Nanobody variants against ribonuclease P protein

The target is the ribonuclease P protein component from Geobacillus sp.

Target sequence: MKKKYRIKKNKEFQEVFQRGTSMANRQFVIYMLDRPEQPYFRIGLSVSKKLGKAVVRNRIKRYIRQVFLEMKDDIMPQKDYVIIARLPVAEMTYFEVKKSLLHVLRKAGALKRDIK

Starting nanobody, numbered sequentially along its chain: EVQLVESGGGLVQPGGSLRLSCAASRFLFGLHAMYWVRQAPGKGLEWVSQISADGGTTKYPDSVKGRFTISRDNAKNTLYLQMNSLRPEDTAVYYCAADILGGGRDGITPDNFYRGQGTLVTVSS

Folding the sequences together gives this model.
């Protein structure tokens, strides 16, 4: 996933958390902040050590990044997203992660209208 | 906008007790693990307690274990720290904190967690 789609600075994570809106399901918490000057979205990932060892956490991060990459044209731009993985994600396959992320993004109004 | 507001600090004699509160507004408080951290004059941040999102798991460093109790009320979006048998070395500004980056105790630095303004606890004769 290209570097421009990633929130890199901890201050930017804090701003999305502090000023953004939120939505959750059983698997993910997301915080979203509008960025009207930014023609694309960015993502920041929070995967706690409680979800597992580094191999598990890196797999979870890879899955989340891949969902956003695959759905790049379907996810609302001009936003920063902070995605927090909850404990159940540690045992999920890619398809389960994708289904859950699309579910919470739809609940948050973050999917362009024509997606099932 | 998300706010964390600490209260309950003050001046207390050694051996005394204080209860700190942290009022959280408008984030999904019940879905986050929470922490109390402190900063003594001229020192860095020190972790002093941790509680899981549901309140079922608590952890303490040896310096405060048995004297401090963290708790939370998710219906009121409030975090607490009961401090008993206070000692002069407990003198510090106490902050409540949320770990937004997922680093746990090792990730609690000024740049890695969201915290309030703090409340001063002074333990002195």
């Amino acid at each position: 996933m290209k570097k421009k789609y990633r929130i890199k600075k901890n201050k930017e994570f804090q701003e999305v958390f502090q000023r953004g809106t939120s939505m959750a399901n059983r698997q993910f918490v997301i915080y979203m902040l509008d960025r009207p000057e930014q023609p694309y979205f960015r993502i920041g990932l929070s995967v706690s050590k409680k979800l597992g060892k580094a191999v598990v956490r890196n797999r979870i991060k890879r899955y989340i990044r891949q969902v956003f990459l695959e759905m790049k044209d379907d996810i609302m731009p001009q936003k920063d997203y902070v995605i927090i993985a909850r404990l159940p994600v540690a045992e999920m396959t890619y398809f389960e992660v994708k289904k859950s992320l699309l579910h919470v993004l739809r609940k948050a109004g973050a999917l362009k209208r024509d997606i099932k | 906008e998300v706010q964390l507001v600490e209260s309950g600090g003050g001046l207390v004699q050694p051996g005394g007790s204080l209860r700190l509160s942290c009022a959280a507004s408008r984030f999904l408080f019940g879905l986050h693990a929470m922490y109390w951290v402190r900063q003594a004059p001229g020192k860095g941040l020190e972790w002093v307690s941790q509680i899981s999102a549901d309140g079922g798991t608590t952890k303490y460093p040896d310096s405060v274990k048995g004297r401090f109790t963290i708790s939370r009320d998710n219906a009121k979006n409030t975090l607490y720290l009961q401090m008993n048998s206070l000692r002069p070395e407990d003198t510090a500004v106490y902050y409540c904190a949320a770990d937004i980056l997922g680093g746990g105790r090792d990730g609690i630095t000024p740049d890695n967690f969201y915290r309030g303004q703090g409340t001063l606890v002074t333990v002195s004769s």

All structures and outcomes here are computed predictions of the interface, and none has been checked by experiment.

Problem: Binder Ala33, in CDR1, has no lasting contact with the target. What does A33D do?

Solution: The modelled interface improves, and A33D is carried forward. Asp33 forms a salt bridge with target Lys50, so the gain probably comes from giving that positive side chain a negative partner.

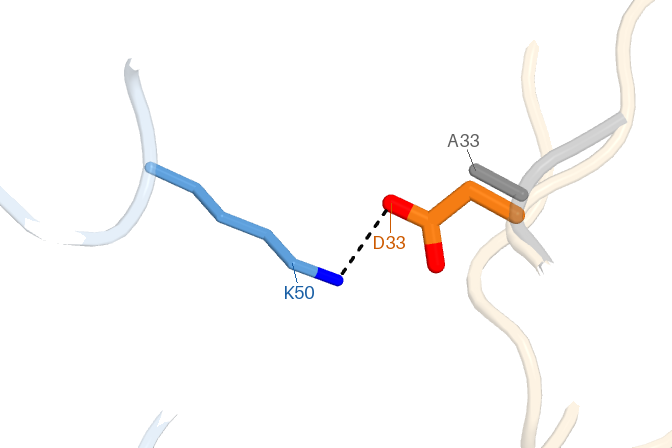
A33D with target Lys50, showing the old side chain in gray, the new one in orange and the target in blue. Each close-up shows one of several predicted models, with close polar atoms joined by dashes; the text follows the consensus of the predictions, so the two can differ.

Problem: In CDR3, binder Ile100 rests against target Phe13, Gln14 and Phe17 and makes a backbone hydrogen bond to Ser46. How does I100L fare?

Solution: It ranks lower than the best design so far, so isoleucine stays. Leu100 keeps the other contacts but loses Phe13, while binder Leu28 loses its bond to target Tyr31 and binder Leu101 leaves target Asn10. Isoleucine branches closer to the backbone, a shape that seems to fit this helix better.

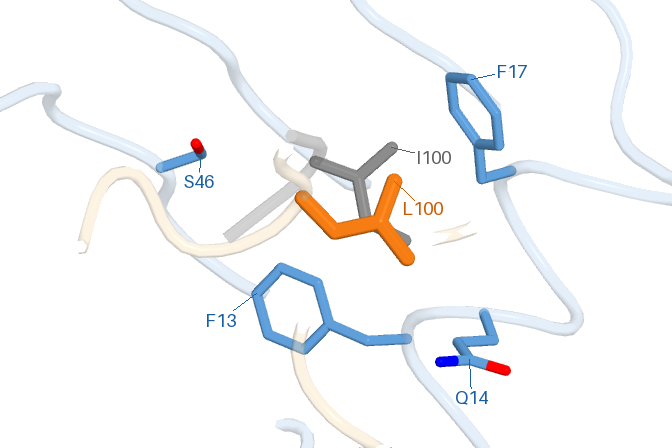
I100L with target Phe13, Gln14, Phe17 and Ser46.

Problem: Binder Asn112, in CDR3, hydrogen-bonds to target Asn10. What follows from N112T?

Solution: The design ranks about level, and Asn112 is retained. Thr112 only grazes target Asn10 and Gln14, and the bond from binder Leu28 to target Tyr31 drops out. The hydrogen bond to Asn10 apparently adds little.

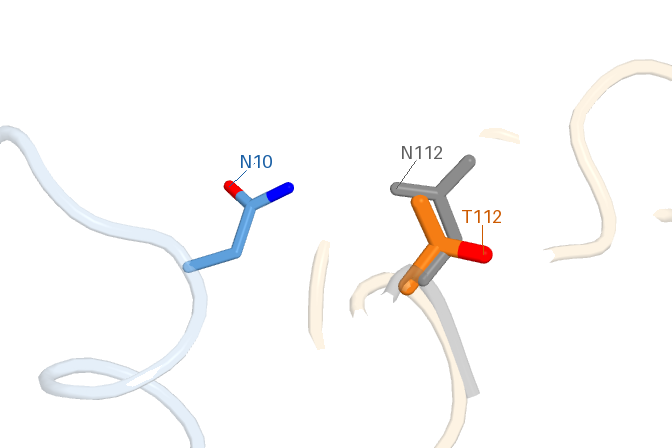
N112T with target Asn10.

Problem: Binder Phe113, in CDR3, just brushes target Gln14. How does F113Q compare?

Solution: It scores below the best design so far and is set aside, even though Gln113 makes a backbone hydrogen bond to Gln14. The contacts do not explain this; perhaps the aromatic ring supports the binder's own loop.

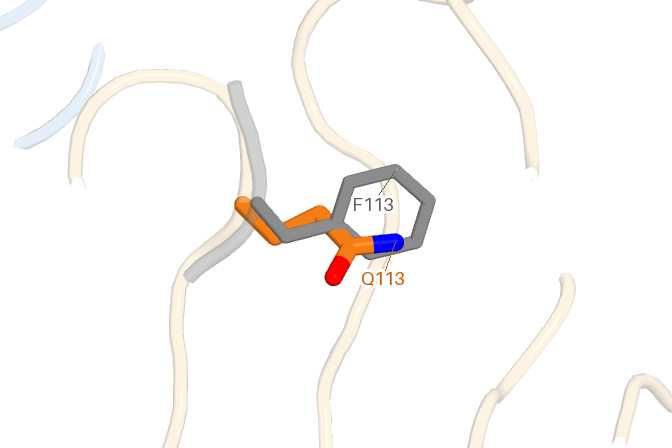
F113Q, with no target residue near enough to draw.

Problem: In CDR1, binder Leu28 lies against target Ser22 and makes a backbone hydrogen bond to target Tyr31, both on strands. What happens with L28T?

Solution: The design is far less likely to bind, by the model, and leucine stays. No reliable placement on the target emerges, so new contacts cannot be read. Threonine may be too short and polar to cover the strand surface as leucine does.

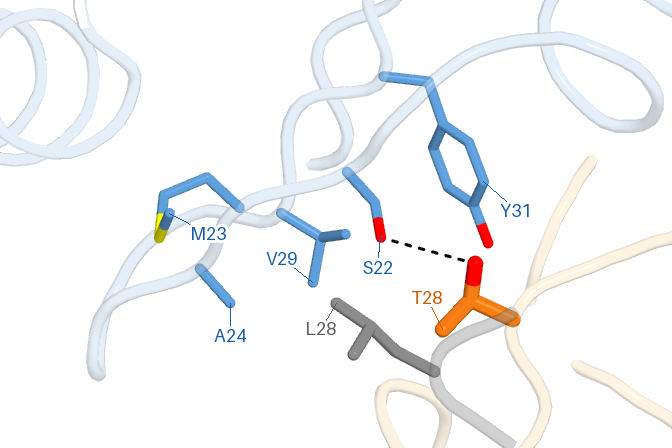
L28T with target Ser22, Met23, Ala24, Val29 and Tyr31.

Problem: Binder Tyr114, at the end of CDR3, leans on target Phe17 and Gln18. Where does Y114T rank?

Solution: It ranks lower and is not kept. Thr114 still touches both residues and hydrogen-bonds to target Gln14 and Gln18. Binder Ala98 gains contact with Phe17 and binder Asn112 a backbone bond to Gln14, while binder Glu1 loses its bond to Gln18. The added polar contacts seem a poor trade for a broad aromatic ring against the helix.

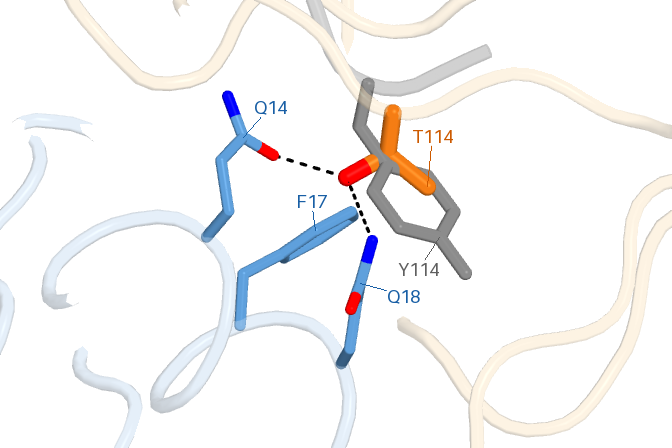
Y114T with target Gln14, Phe17 and Gln18.

Problem: Binder Asp33 pairs with target Lys50 in a salt bridge. What is the effect of D33P?

Solution: The modelled interface deteriorates, so aspartate remains. Like alanine, proline makes no consistent target contact here, which supports the idea that the charge pair is what this position contributes.

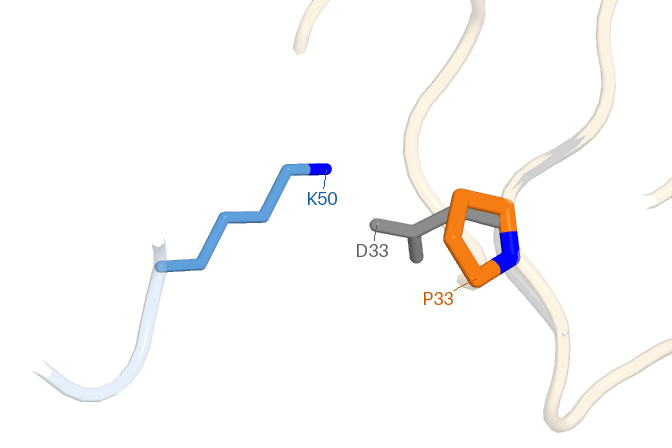
D33P with target Lys50.

Problem: Binder Leu101, in CDR3, sits against Asn10 and Phe13 on a target helix. How does L101N do?

Solution: It is expected to be a much weaker binder and is dropped. Asn101 holds on to Phe13 alone, and the hydrogen bonds from binder Leu28 to target Tyr31 and from binder Asn112 to target Asn10 disappear. A polar amide is probably a poor substitute for leucine beside an aromatic ring, despite its similar size.

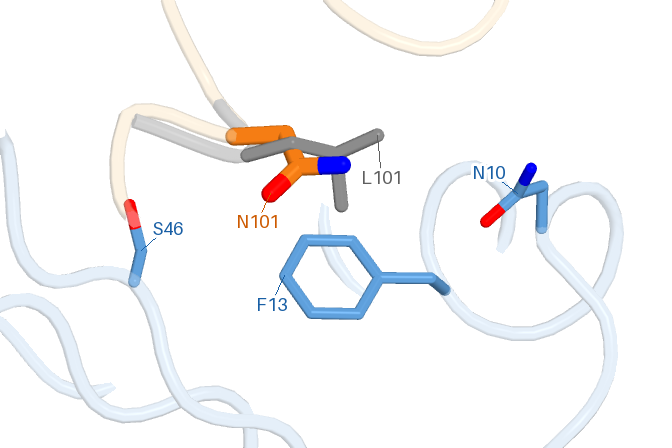
L101N with target Asn10, Phe13 and Ser46.

Problem: Binder Leu28 contacts target Ser22 and has a backbone bond to target Tyr31. What does L28K bring?

Solution: The design scores far below the best design so far, which stands. The model cannot settle on a bound arrangement. Lysine has ample length, so reach alone seems insufficient, and its charge may be costly to bury against the strands.

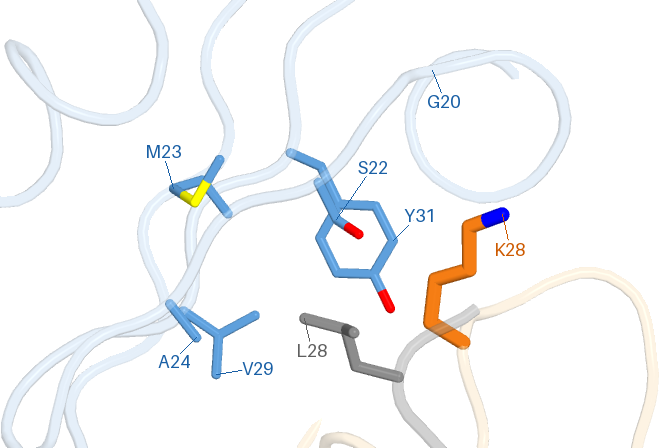
L28K with target Gly20, Ser22, Met23, Ala24, Val29 and Tyr31.

Problem: Binder Pro110, in CDR3, makes only glancing contact with target Gln14. What comes of P110T?

Solution: The modelled interface is essentially unchanged in quality, and proline is kept. Thr110 merely skims target Asn10. Neither side chain does much at the interface, which likely explains the tolerance.

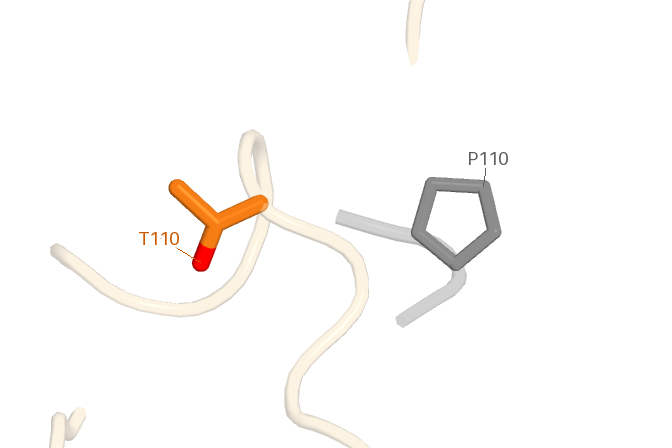
P110T, with the old binder laid onto the new pose and no target residue close enough to draw.

Problem: In CDR1, binder Phe27 nestles against target Phe17 and Tyr31. How does F27L compare?

Solution: By the model it is less likely to bind, so Phe27 stays. Leu27 keeps Phe17 but no longer reaches Tyr31. Binder Leu28 also loses its bond to Tyr31, though binder Ala98 gains contact with Phe17. The larger ring probably serves to span the aromatic residues of helix and strand.

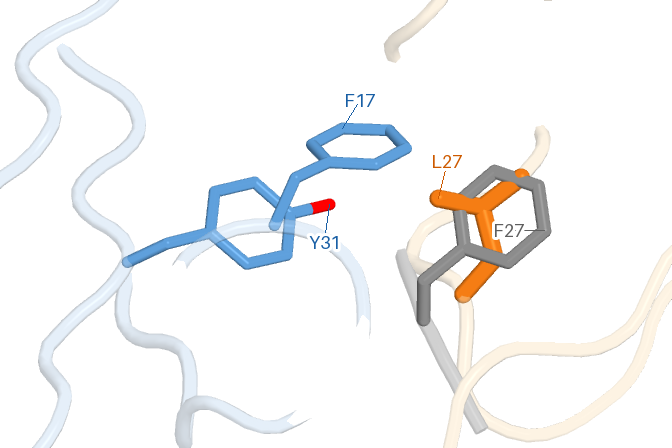
F27L with target Phe17 and Tyr31.

Problem: Binder Asn112 shares a hydrogen bond with target Asn10. What does N112D do?

Solution: The design ranks lower and is set aside, although Asp112 preserves the bond. Since neutral threonine loses that bond at no clear cost, the likely trouble is the negative charge.

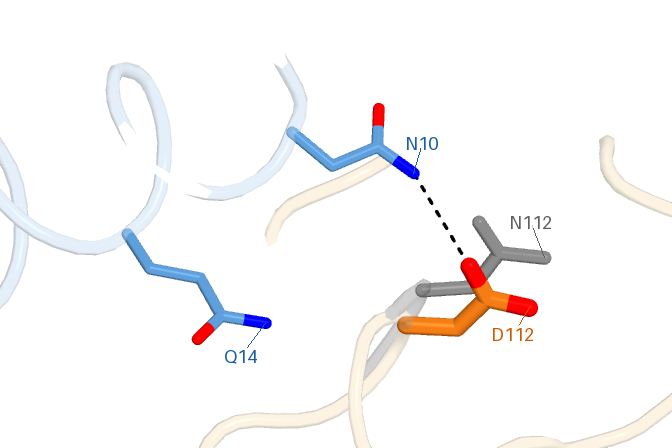
N112D with target Asn10 and Gln14.

Problem: Binder Leu28 meets the target strands at Ser22 and, through a backbone bond, Tyr31. How does L28H fare?

Solution: The modelled interface deteriorates sharply, and leucine is retained. The predicted complex is too uncertain to assign contacts. Histidine supplies bulk, but its flat, polar ring apparently cannot stand in for a branched hydrocarbon.

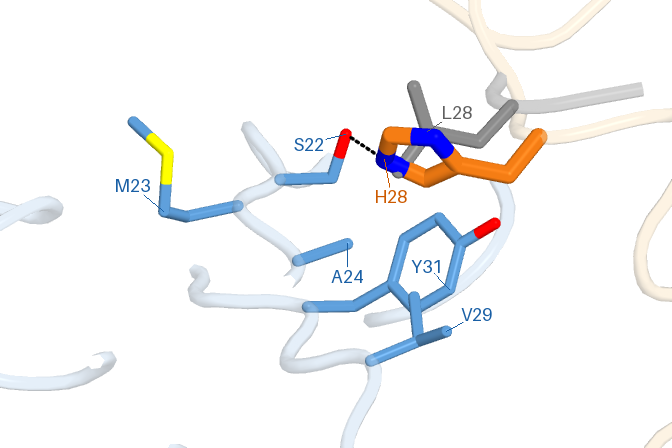
L28H with target Ser22, Met23, Ala24, Val29 and Tyr31.

Problem: Binder Gly103, in CDR3, scarcely reaches target Lys49. What happens with G103V?

Solution: It scores above the best design so far, which now becomes A33D+G103V. Val103 still only grazes Lys49, while binder Asp106 loses its salt bridge to that lysine and binder Ile100 loses contact with target Gln14. The contacts do not account for the gain; valine may restrict a flexible loop.

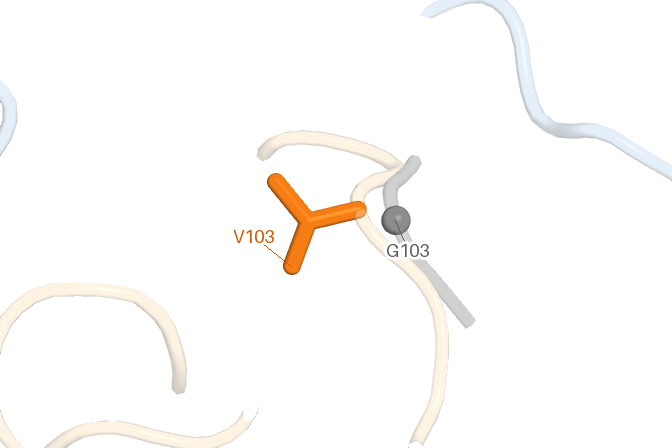
G103V, with no target residue near enough to draw.

Problem: Binder Asp111, in CDR3, makes a backbone hydrogen bond to target Gln14. Where does D111K rank?

Solution: It ranks far lower, so aspartate stays. Lys111 keeps the backbone bond and binder Ile100 regains Gln14, leaving the drop unexplained by contacts. One plausible cause is that the reversed charge is repelled by a target rich in lysine and arginine.

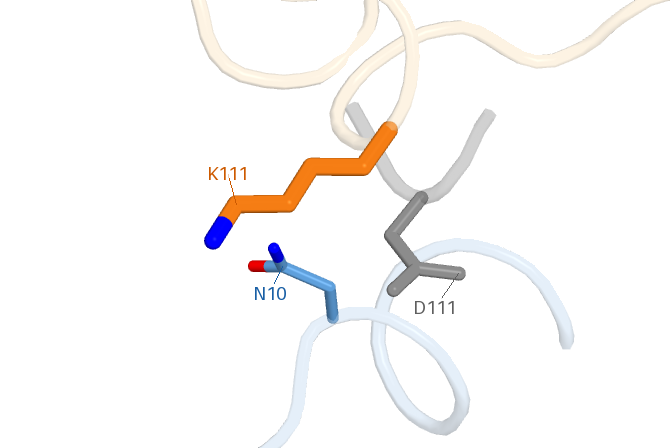
D111K with target Asn10.

Problem: Binder Gly107, in CDR3, has no regular partner on the target. What follows from G107S?

Solution: The design is expected to be a stronger binder, and G107S is carried forward. Ser107 has no regular partner either, so the effect is presumably indirect, perhaps through reduced backbone freedom in the loop.

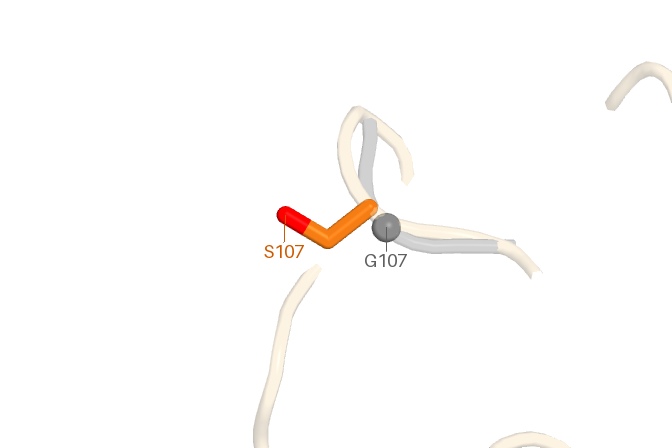
G107S, with no target residue near enough to draw.

Problem: Binder Leu28 still rests on target Ser22, with its backbone bond to target Tyr31. What is the effect of L28D?

Solution: Binding is much less likely, by the model, and the mutation is dropped. There is no trustworthy bound structure to inspect. Negative, positive and neutral polar replacements all fare badly here, suggesting that leucine's hydrophobic side chain helps seat CDR1 on the strands.

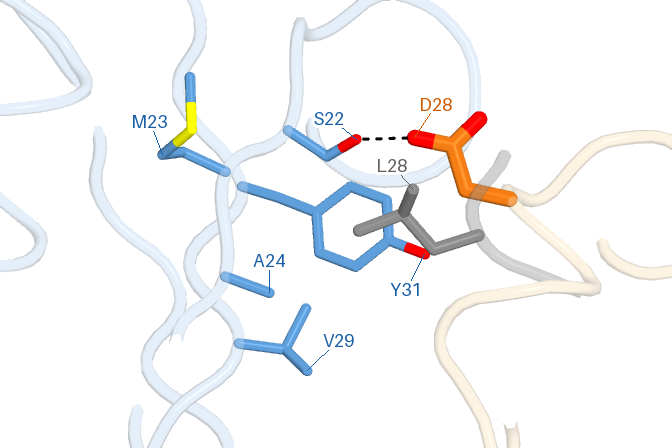
L28D with target Ser22, Met23, Ala24, Val29 and Tyr31.

The best design overall is A33D+G103V+G107S. It ranks far higher than the start, and its interface is predicted with confidence.

Final sequence: EVQLVESGGGLVQPGGSLRLSCAASRFLFGLHDMYWVRQAPGKGLEWVSQISADGGTTKYPDSVKGRFTISRDNAKNTLYLQMNSLRPEDTAVYYCAADILGVGRDSITPDNFYRGQGTLVTVSS

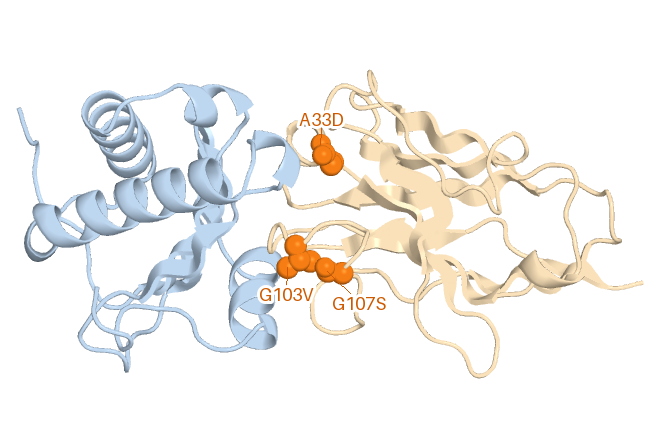
The whole final complex, with the target in pale blue, the binder in pale orange and the side chains that differ from the start as orange spheres.

The predictions favor a binder that covers the target's helix and strands with well-fitted hydrophobic side chains. Leucines at binder positions 28 and 101 matter most among those tested, facing target Ser22 and target Asn10 and Phe13, respectively. Binder position 100 prefers isoleucine to leucine, and positions 27 and 114 prefer aromatic rings beside target Phe17. Backbone hydrogen bonds to target Ser46 and Tyr31 accompany this packing.

The predictions also favor aspartate at binder position 33, opposite target Lys50, and at 111, along with valine at 103 and serine at 107 in place of glycine. Threonine is tolerated at 110 and 112. The changes to avoid, by the model, are polar or charged residues at 28, asparagine at 101, lysine at 111, aspartate at 112, and loss of the rings at 27, 113 or 114.